User: A phenylalanine near the C-terminus of a bacterial aspartyl protease sits in the site covered by an 87-residue minibinder. How does the binder meet it and the surrounding surface?

The target sequence is MGLPKVEAEVANPFDRERRKTLRFLVDSGAVCTAIPARELQRLGIEPTGQRTFFLANGQPVKRKLGEARITFEGHSATCVVLFGKAGDSTLLGVTTLENLGLIFDPLRQKILPPPMLLAEARRLFAERP

The starting binder is SEQEKENAEELLDILDEIRKEVYENIPGARLPVNMLIILILQAAADGNIKDLIAYMRLFLDVLRKYGVDPRLIRKMERFKDKIERQQ

Computed backbone of the complex, before any changes:
Amino acid sequence: MGLPKVEAEVANPFDRERRKTLRFLVDSGAVCTAIPARELQRLGIEPTGQRTFFLANGQPVKRKLGEARITFEGHSATCVVLFGKAGDSTLLGVTTLENLGLIFDPLRQKILPPPMLLAEARRLFAERP
Amino acid sequence: SEQEKENAEELLDILDEIRKEVYENIPGARLPVNMLIILILQAAADGNIKDLIAYMRLFLDVLRKYGVDPRLIRKMERFKDKIERQQ
């Protein structure tokens, strides 16, 4: 497998006492975080929408969407999540990382705090001797 | 050095062109590209040339995967090769 696994807390954004720590596969190729529907249901998280995806053969597939509060190492945000079907992996997607203000470093296989803002990049280069 | 300043300005310009192309034309690549841009910029700012080169190689793989404008891919690759030669 090779992809790292991390633990993050998933909570109902409208009832923060309903929470559970899940193990996520960090997948920089996954746009949206996916959580098994049974875990979301146990937390009282209801679907608020759905999104159509297309398989390689062109066949449409729909997944329900909801909102979950995700906390990772002290960083928290309410994030859009997919309701995963049976057999689907529990995935931490790049949009959740962005919402948490974090990035995935594929060289070091680690989630990192944000090292800089775009405005800071120009300032750092201007300060180089 | 003047060479380091010129290299930094060239890198920023190339990354900005790629960022704009991706945002306008390849929305599925926005986040993976931005994450690598941040890592590249941090390595450059830290003077960590080994990491900079490694991140640029990974970046090129991502750009090819998403079908970014080949002219921009060539620009980035030529810049990486230049940095490698200056080592």
């Amino acid at each position: 497998m090779g992809l790292p696994k991390v633990e993050a807390e998933v909570a109902n954004p409208f009832d923060r006492e309903r929470r559970k720590t899940l193990r996520f596969l960090v997948d920089s190729g996954a746009v949206c975080t996916a959580i098994p529907a049974r875990e979301l249901q146990r937390l009282g998280i209801e679907p608020t929408g759905q999104r159509t995806f297309f398989l390689a053969n062109g066949q449409p597939v729909k997944r329900k969407l909801g909102e979950a509060r995700i906390t990772f190492e002290g960083h928290s945000a309410t994030c859009v999540v997919l309701f995963g079907k049976a057999g689907d992996s529990t995935l931490l997607g790049v949009t959740t990382l962005e919402n948490l203000g974090l990035i995935f470093d594929p060289l070091r296989q680690k989630i990192l705090p944000p090292p800089m803002l775009l405005a800071e990049a120009r300032r750092l280069f201007a300060e180089r001797p | 050095s003047e060479q380091e300043k010129e290299n930094a300005e060239e890198l920023l310009d190339i990354l900005d062109e790629i960022r704009k192309e991706v945002y306008e034309n390849i929305p599925g690549a926005r986040l993976p590209v931005n994450m690598l841009i941040i890592l590249i910029l941090q390595a450059a700012a830290d003077g960590n040339i080994k990491d900079l080169i490694a991140y640029m190689r990974l970046f090129l793989d991502v750009l090819r995967k998403y079908g970014v404008d080949p002219r921009l891919i060539r620009k980035m690759e030529r810049f990486k090769d230049k940095i490698e030669r200056q080592q």

Expert: That residue, the target's Phe125, lies against binder helices 1 and 2. Helix 2 also crosses the target's Val94, Ile103, Pro115 and Met116, while helix 3 covers its stretch from Asp105 to Arg108. All structures and binding outcomes here come from computational prediction, and none is measured. Each step tests a binder mutation against the running best, initially the starting design.

User: What does D46Y do?

Expert: It is predicted to be damaging. The binder's Asp46, in helix 2, has no stable contact with the target, yet with tyrosine there the complex cannot be placed reliably. The contacts do not explain why.

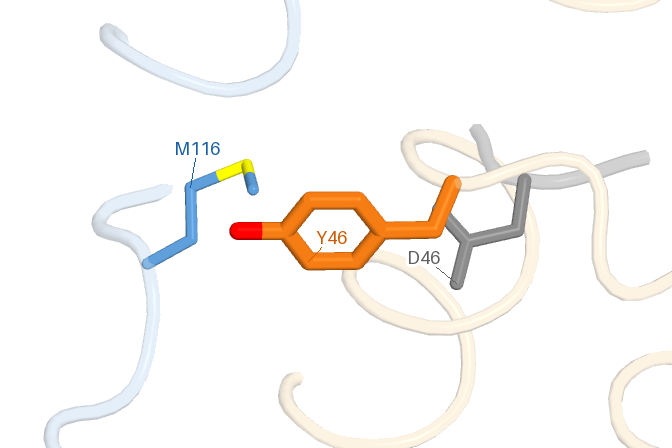
D46Y near the target's Met116, with the old side chain in gray, the new one in orange and target residues in blue. Dashes in these pictures mark polar contacts in a single prediction; the text follows the consensus of the predictions, so the two can differ.

User: And Y55D, in helix 3?

Expert: Predicted affinity falls. The binder's Tyr55 hydrogen-bonds to the target's Asp105 and rests against both it and Leu107. Aspartate gives no dependable binding mode, plausibly because it removes the ring and brings a negative charge toward another.

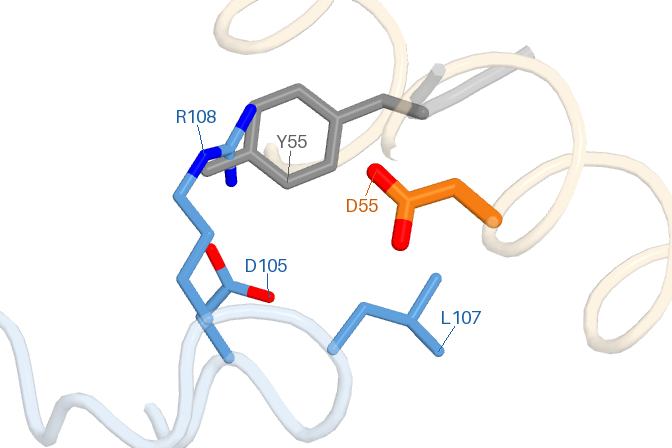
Y55D with the target's Asp105, Leu107 and Arg108.

User: Leucine carries no charge. How does Y55L fare?

Expert: It is inferior by the score, and the binder's placement is uncertain. Leucine could in principle pack against the target's Leu107, but it has no hydroxyl to offer Asp105. Hydrophobicity alone seems insufficient.

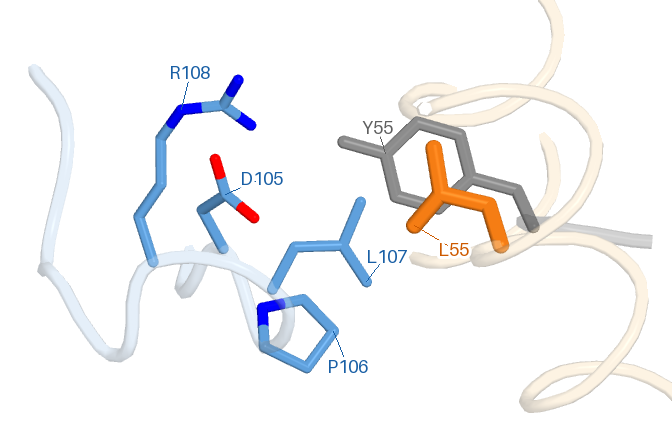
Y55L beside target residues Asp105 to Arg108.

User: What about Q42I, in helix 2?

Expert: The mutation is predicted to be damaging. The binder's Gln42 lies against the target's Pro115 and Met116. Isoleucine replaces a flexible, polar-tipped chain with a branched hydrocarbon, and no clear docking arrangement emerges.

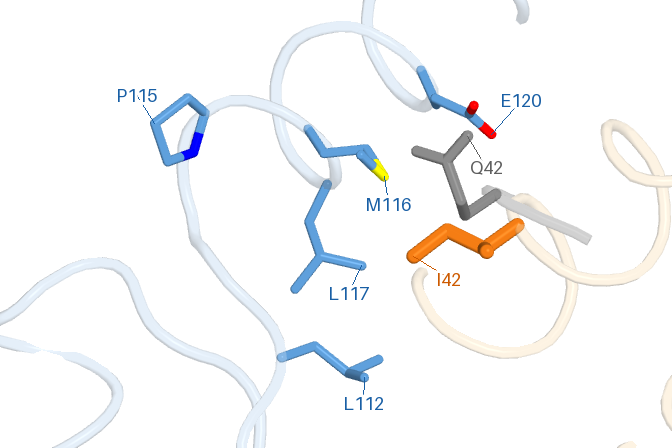
Q42I with the target's Pro115, Met116 and neighboring residues.

User: Q42N keeps the amide. What happens?

Expert: Predicted affinity drops, and the modelled complex is unreliable. Asparagine is one carbon shorter and may not reach across the target's Pro115 and Met116 as glutamine does.

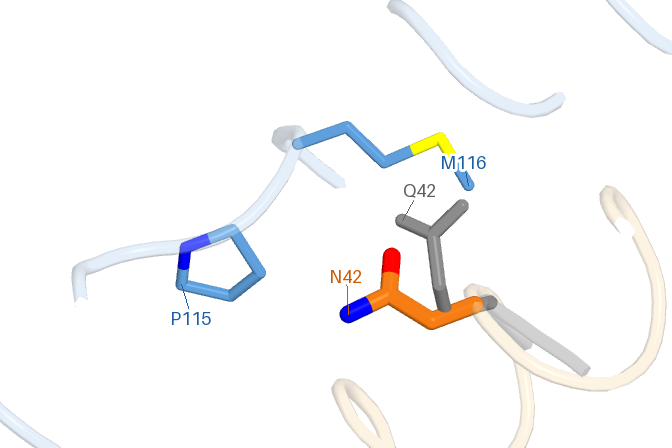
Q42N next to the target's Pro115 and Met116.

User: What does S1T change?

Expert: It is predicted to be tolerated, about level with the running best, and is not kept. Ser1, at the binder's loop-like start, has no lasting target contact. The variant's placement is doubtful, so the tie says little.

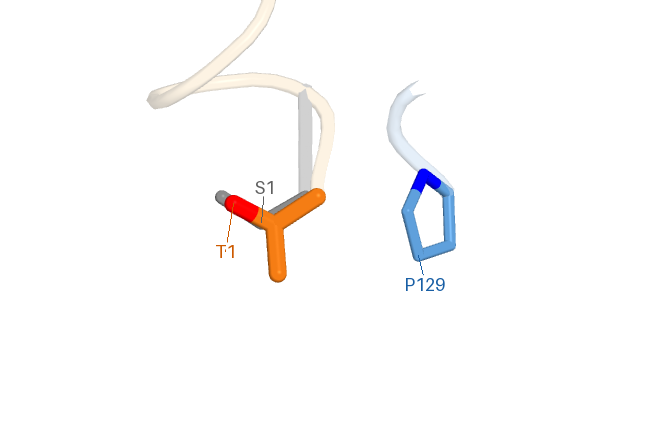
S1T laid onto the earlier design's pose, with the target's Pro129.

User: How about L12V, in helix 1?

Expert: Predicted affinity is essentially unchanged. The binder's Leu12 touches the target's Phe125, and valine does too, suggesting that a smaller hydrophobic group can serve this contact. With no gain, leucine stays.

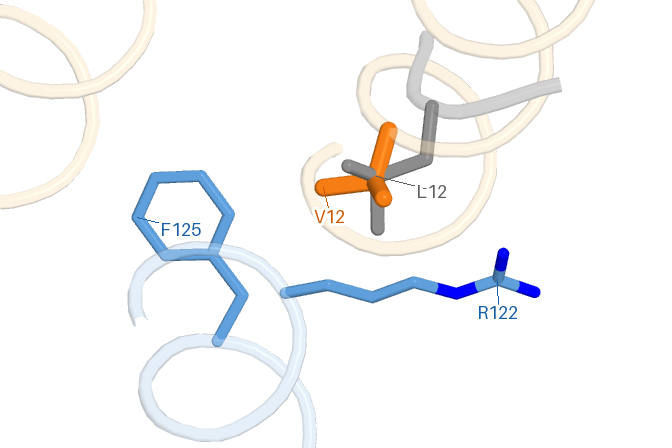
L12V with the target's Arg122 and Phe125.

User: Histidine is aromatic and can hydrogen-bond. What does Y55H give?

Expert: A design that is inferior by the score and has no trustworthy placement. Histidine's shorter side chain may be unable to reach the target's Asp105 while covering Leu107, as tyrosine does.

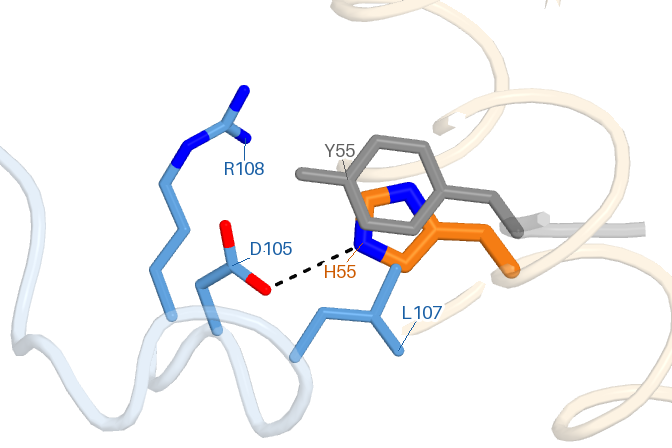
Y55H facing the target's Asp105, Leu107 and Arg108.

User: And L39I, in helix 2?

Expert: It is predicted to be damaging. The binder's Leu39 sits on the strand residues Ile103 and Asp105 of the target, whereas the isoleucine variant has no well-defined fit. The two side chains are isomers, so the position of the branch probably matters.

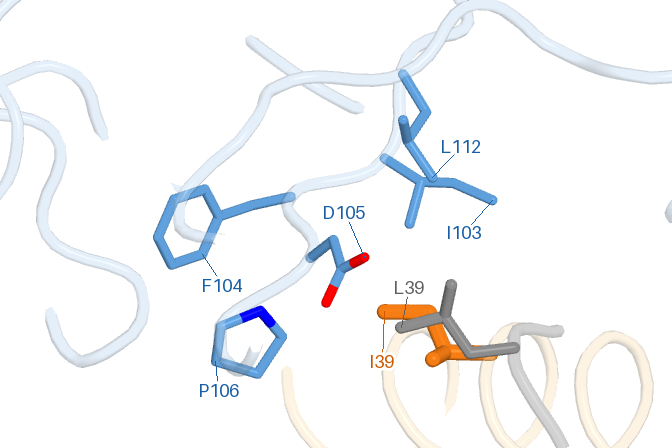
L39I over the target's Ile103, Phe104, Asp105 and Pro106.

User: What comes of Y55I?

Expert: Predicted affinity falls, again without a credible complex. Isoleucine has neither the ring nor the hydroxyl that tyrosine presents to the target's Leu107 and Asp105. Taken together, the substitutions here suggest that reach, flat surface and hydrogen bonding are needed in combination.

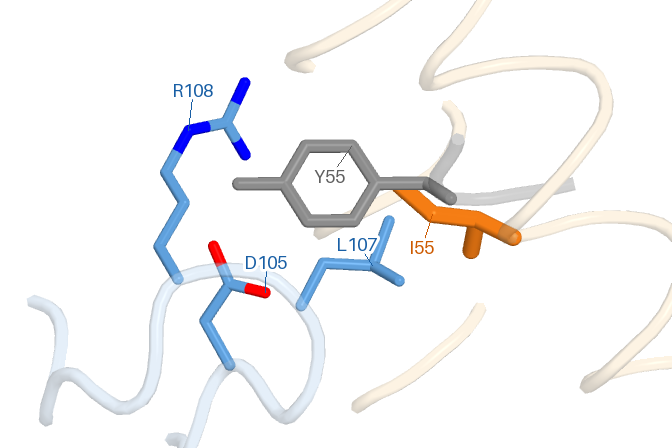
Y55I alongside the target's Asp105, Leu107 and Arg108.

User: How does Q42T compare?

Expert: It is predicted to be tolerated, with no gain, so glutamine remains. Threonine gives up the contact with the target's Pro115 and only grazes Met116. Reach alone therefore cannot explain the asparagine result, nor branching alone the isoleucine one.

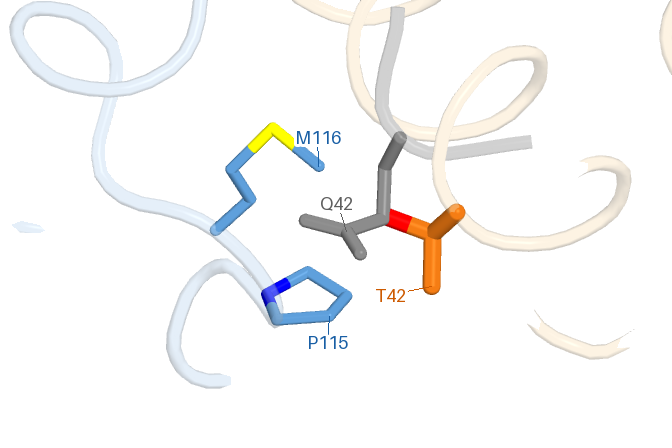
Q42T near the target's Pro115 and Met116.

User: And Q42L?

Expert: This one is inferior by the score. Glutamine's contacts with the target's Pro115 and Met116 give way to an unresolved arrangement. Both purely hydrophobic replacements lose, which hints at a preference for polarity, though asparagine shows that polarity is not enough.

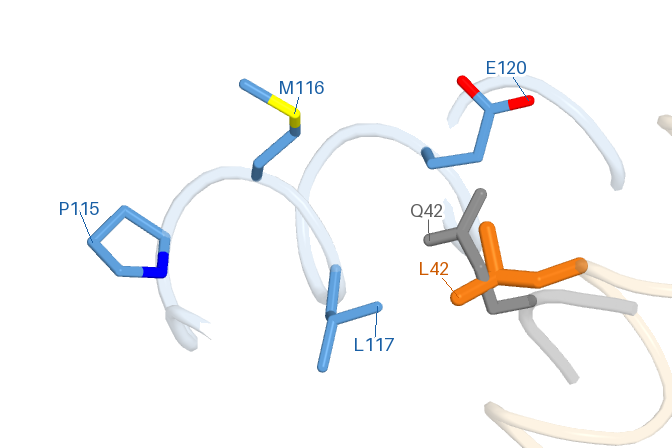
Q42L with the target's Pro115, Met116, Leu117 and Glu120.

User: What is the effect of L58A, in helix 3?

Expert: Predicted affinity declines. The binder's Leu58 covers Pro106 and Leu107 in a target loop. Alanine's methyl group is probably too small to do that, and the variant cannot be docked with confidence.

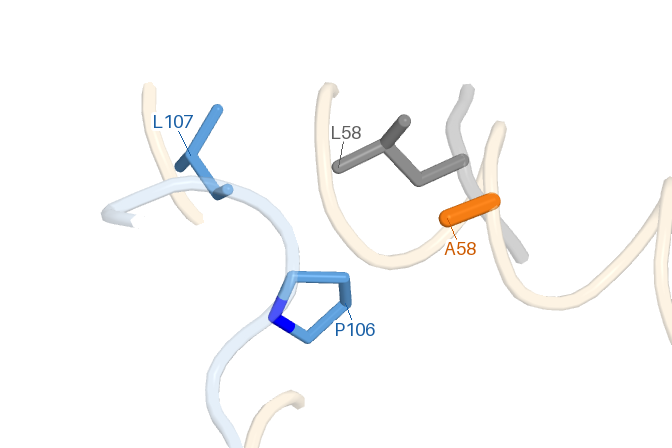
L58A opposite the target's Pro106 and Leu107.

User: What about I38S, in helix 2?

Expert: It is predicted to be advantageous and becomes the running best. The binder's Ile38 simply leans on the target's Pro115. Serine keeps that contact and adds a hydrogen bond to the backbone of Met116. A small hydroxyl-bearing side chain likely suits this spot because it can approach the loop's main chain and pair with it.

The interface also shifts. In binder helix 1, Leu12 now touches the target's Arg122, Asp13 forms a salt bridge with that arginine, and Asp16 meets Leu118. The binder's Met35, Leu36 and Leu41 lose contact with the target's Leu97, Pro106 and Phe125, respectively. The gain may reflect this rearrangement as well as the new bond.

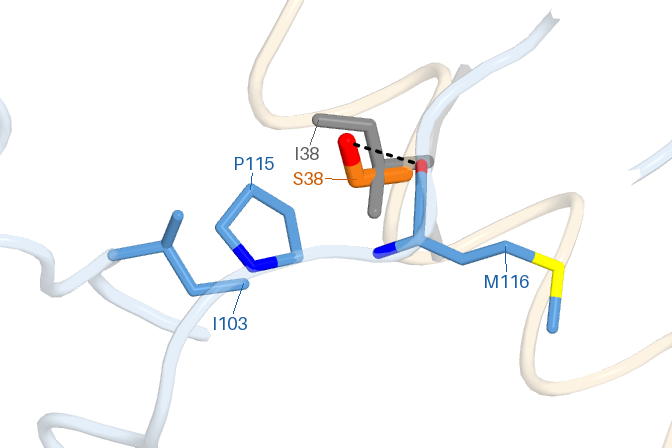
I38S with the target's Ile103, Pro115 and Met116.

User: With Ser38 in place, what does L58Y do?

Expert: It is inferior by the score, so leucine stays. In the running best, the binder's Leu58 touches only the target's Pro106. Tyrosine reaches Leu107 too, and the binder's Ala44 gains a backbone hydrogen bond to the target's Arg128. These added contacts do not account for the loss, although the alanine and tyrosine results together suggest that a medium-sized hydrophobic residue fits best.

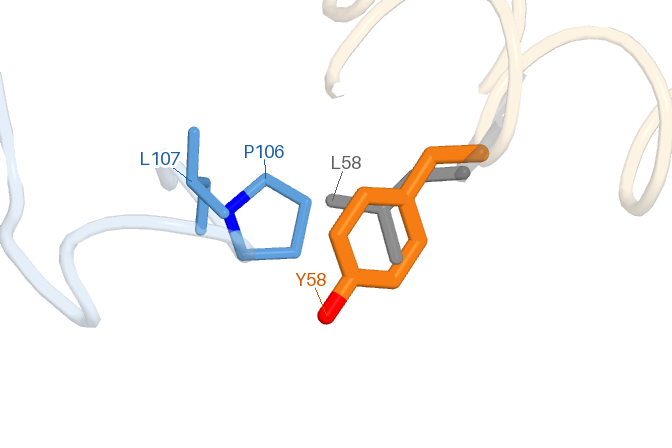
L58Y against the target's Pro106 and Leu107.

User: And L41F, in helix 2?

Expert: The prediction is that it is damaging. The binder's Leu41 nestles among the target's Met116, Leu118 and Ala121. A rigid phenyl ring may crowd that space, but the variant's position is too uncertain to show this.

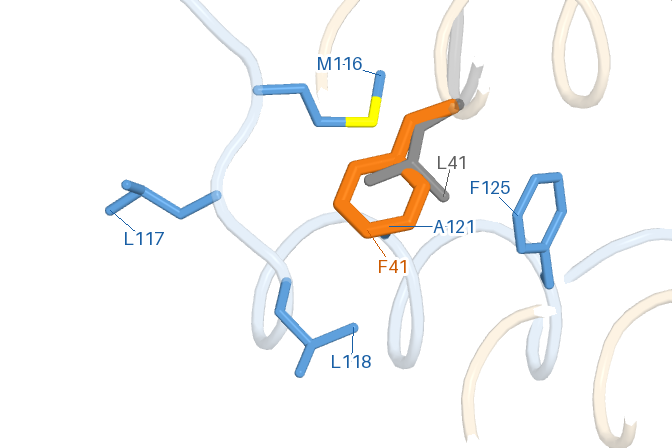
L41F among the target's Met116, Leu118, Ala121 and Phe125.

User: How does L31I, also in helix 2, turn out?

Expert: Predicted affinity rises, and the mutation joins I38S in the running best. Just before this step, the binder's Leu31 touches only the target's Glu98. Isoleucine also meets Val94 and Thr95, restoring contacts that leucine makes in the starting design. Branching closer to the backbone may suit this target helix in the shifted interface.

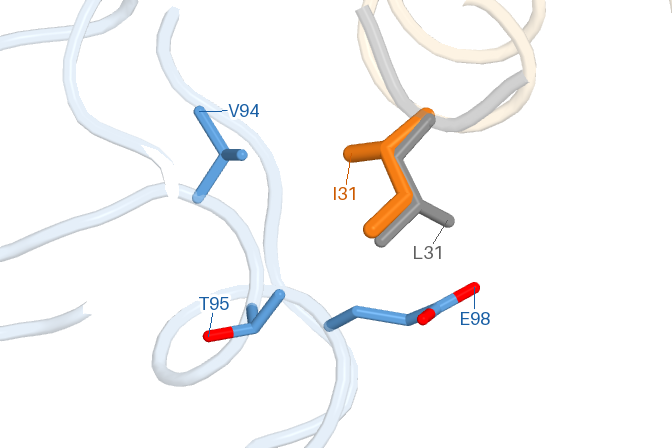
L31I with the target's Val94, Thr95 and Glu98.

User: What happens with A45F, further along that helix?

Expert: It is far superior by the score and is carried forward. The binder's Ala45 contacts only the target's Phe125. Phenylalanine keeps that partner, extends to Met116, Leu124 and Arg128, and makes a hydrogen bond to Arg128 that involves backbone. The ring appears to fill a largely hydrophobic space that alanine leaves open. Elsewhere, the binder's Asp16 gains a salt bridge with the target's Arg122, and the binder's Leu12 loses contact with the target's Phe125.

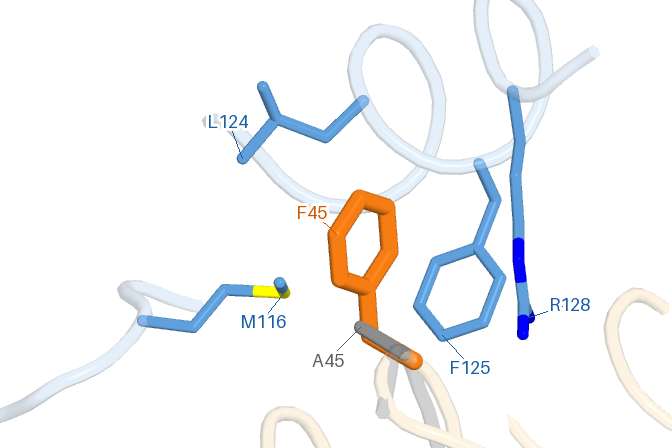
A45F with the target's Met116, Leu124, Phe125 and Arg128.

User: Which design is best overall?

Expert: The one combining I38S, L31I and A45F. Its predicted binding is far better than the starting design's, and its interface is modelled with confidence.

Its sequence is SEQEKENAEELLDILDEIRKEVYENIPGARIPVNMLISLILQAAFDGNIKDLIAYMRLFLDVLRKYGVDPRLIRKMERFKDKIERQQ

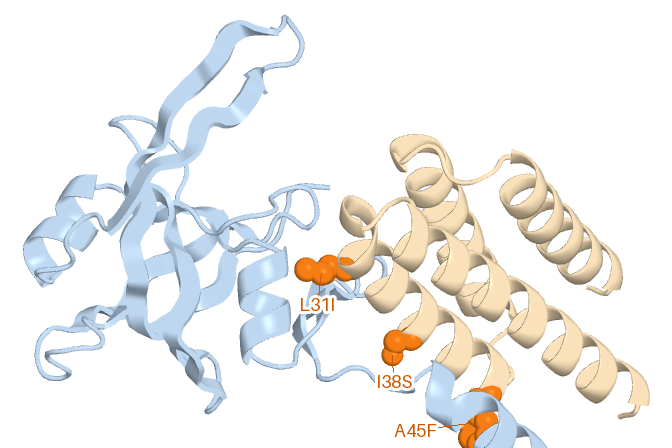
The whole final complex, with the target pale blue, the binder pale orange and side chains that differ from the start as orange spheres.

User: What does this target want from a binder?

Expert: The predictions favor a helix 2 whose side chains match the local shape. That means a large aromatic residue at binder position 45 beside the target's Phe125, serine at 38 to bond with the backbone of the target's Met116, and isoleucine at 31 against the target's Val94, Thr95 and Glu98. Leucine is preferred at binder position 39, over the target's Ile103, and at 41, by its Leu118 and Ala121. Position 42 accepts glutamine or threonine.

In helix 3, they favor Tyr55 for the target's Asp105 and Leu107, with Leu58 on its Pro106. The final model also pairs the binder's Glu9, Asp13 and Asp16 with the target's Arg122, its Asp51 with the target's Arg108, and its Arg30 with the target's Glu98, though no step tests those binder residues directly.

The predictions argue against replacing Tyr55, putting isoleucine at 39, using isoleucine, leucine or asparagine at 42, or shrinking 58 to alanine. Aromatic bulk is favored selectively: it helps at 45 and is predicted to be damaging at 41, 46 and 58.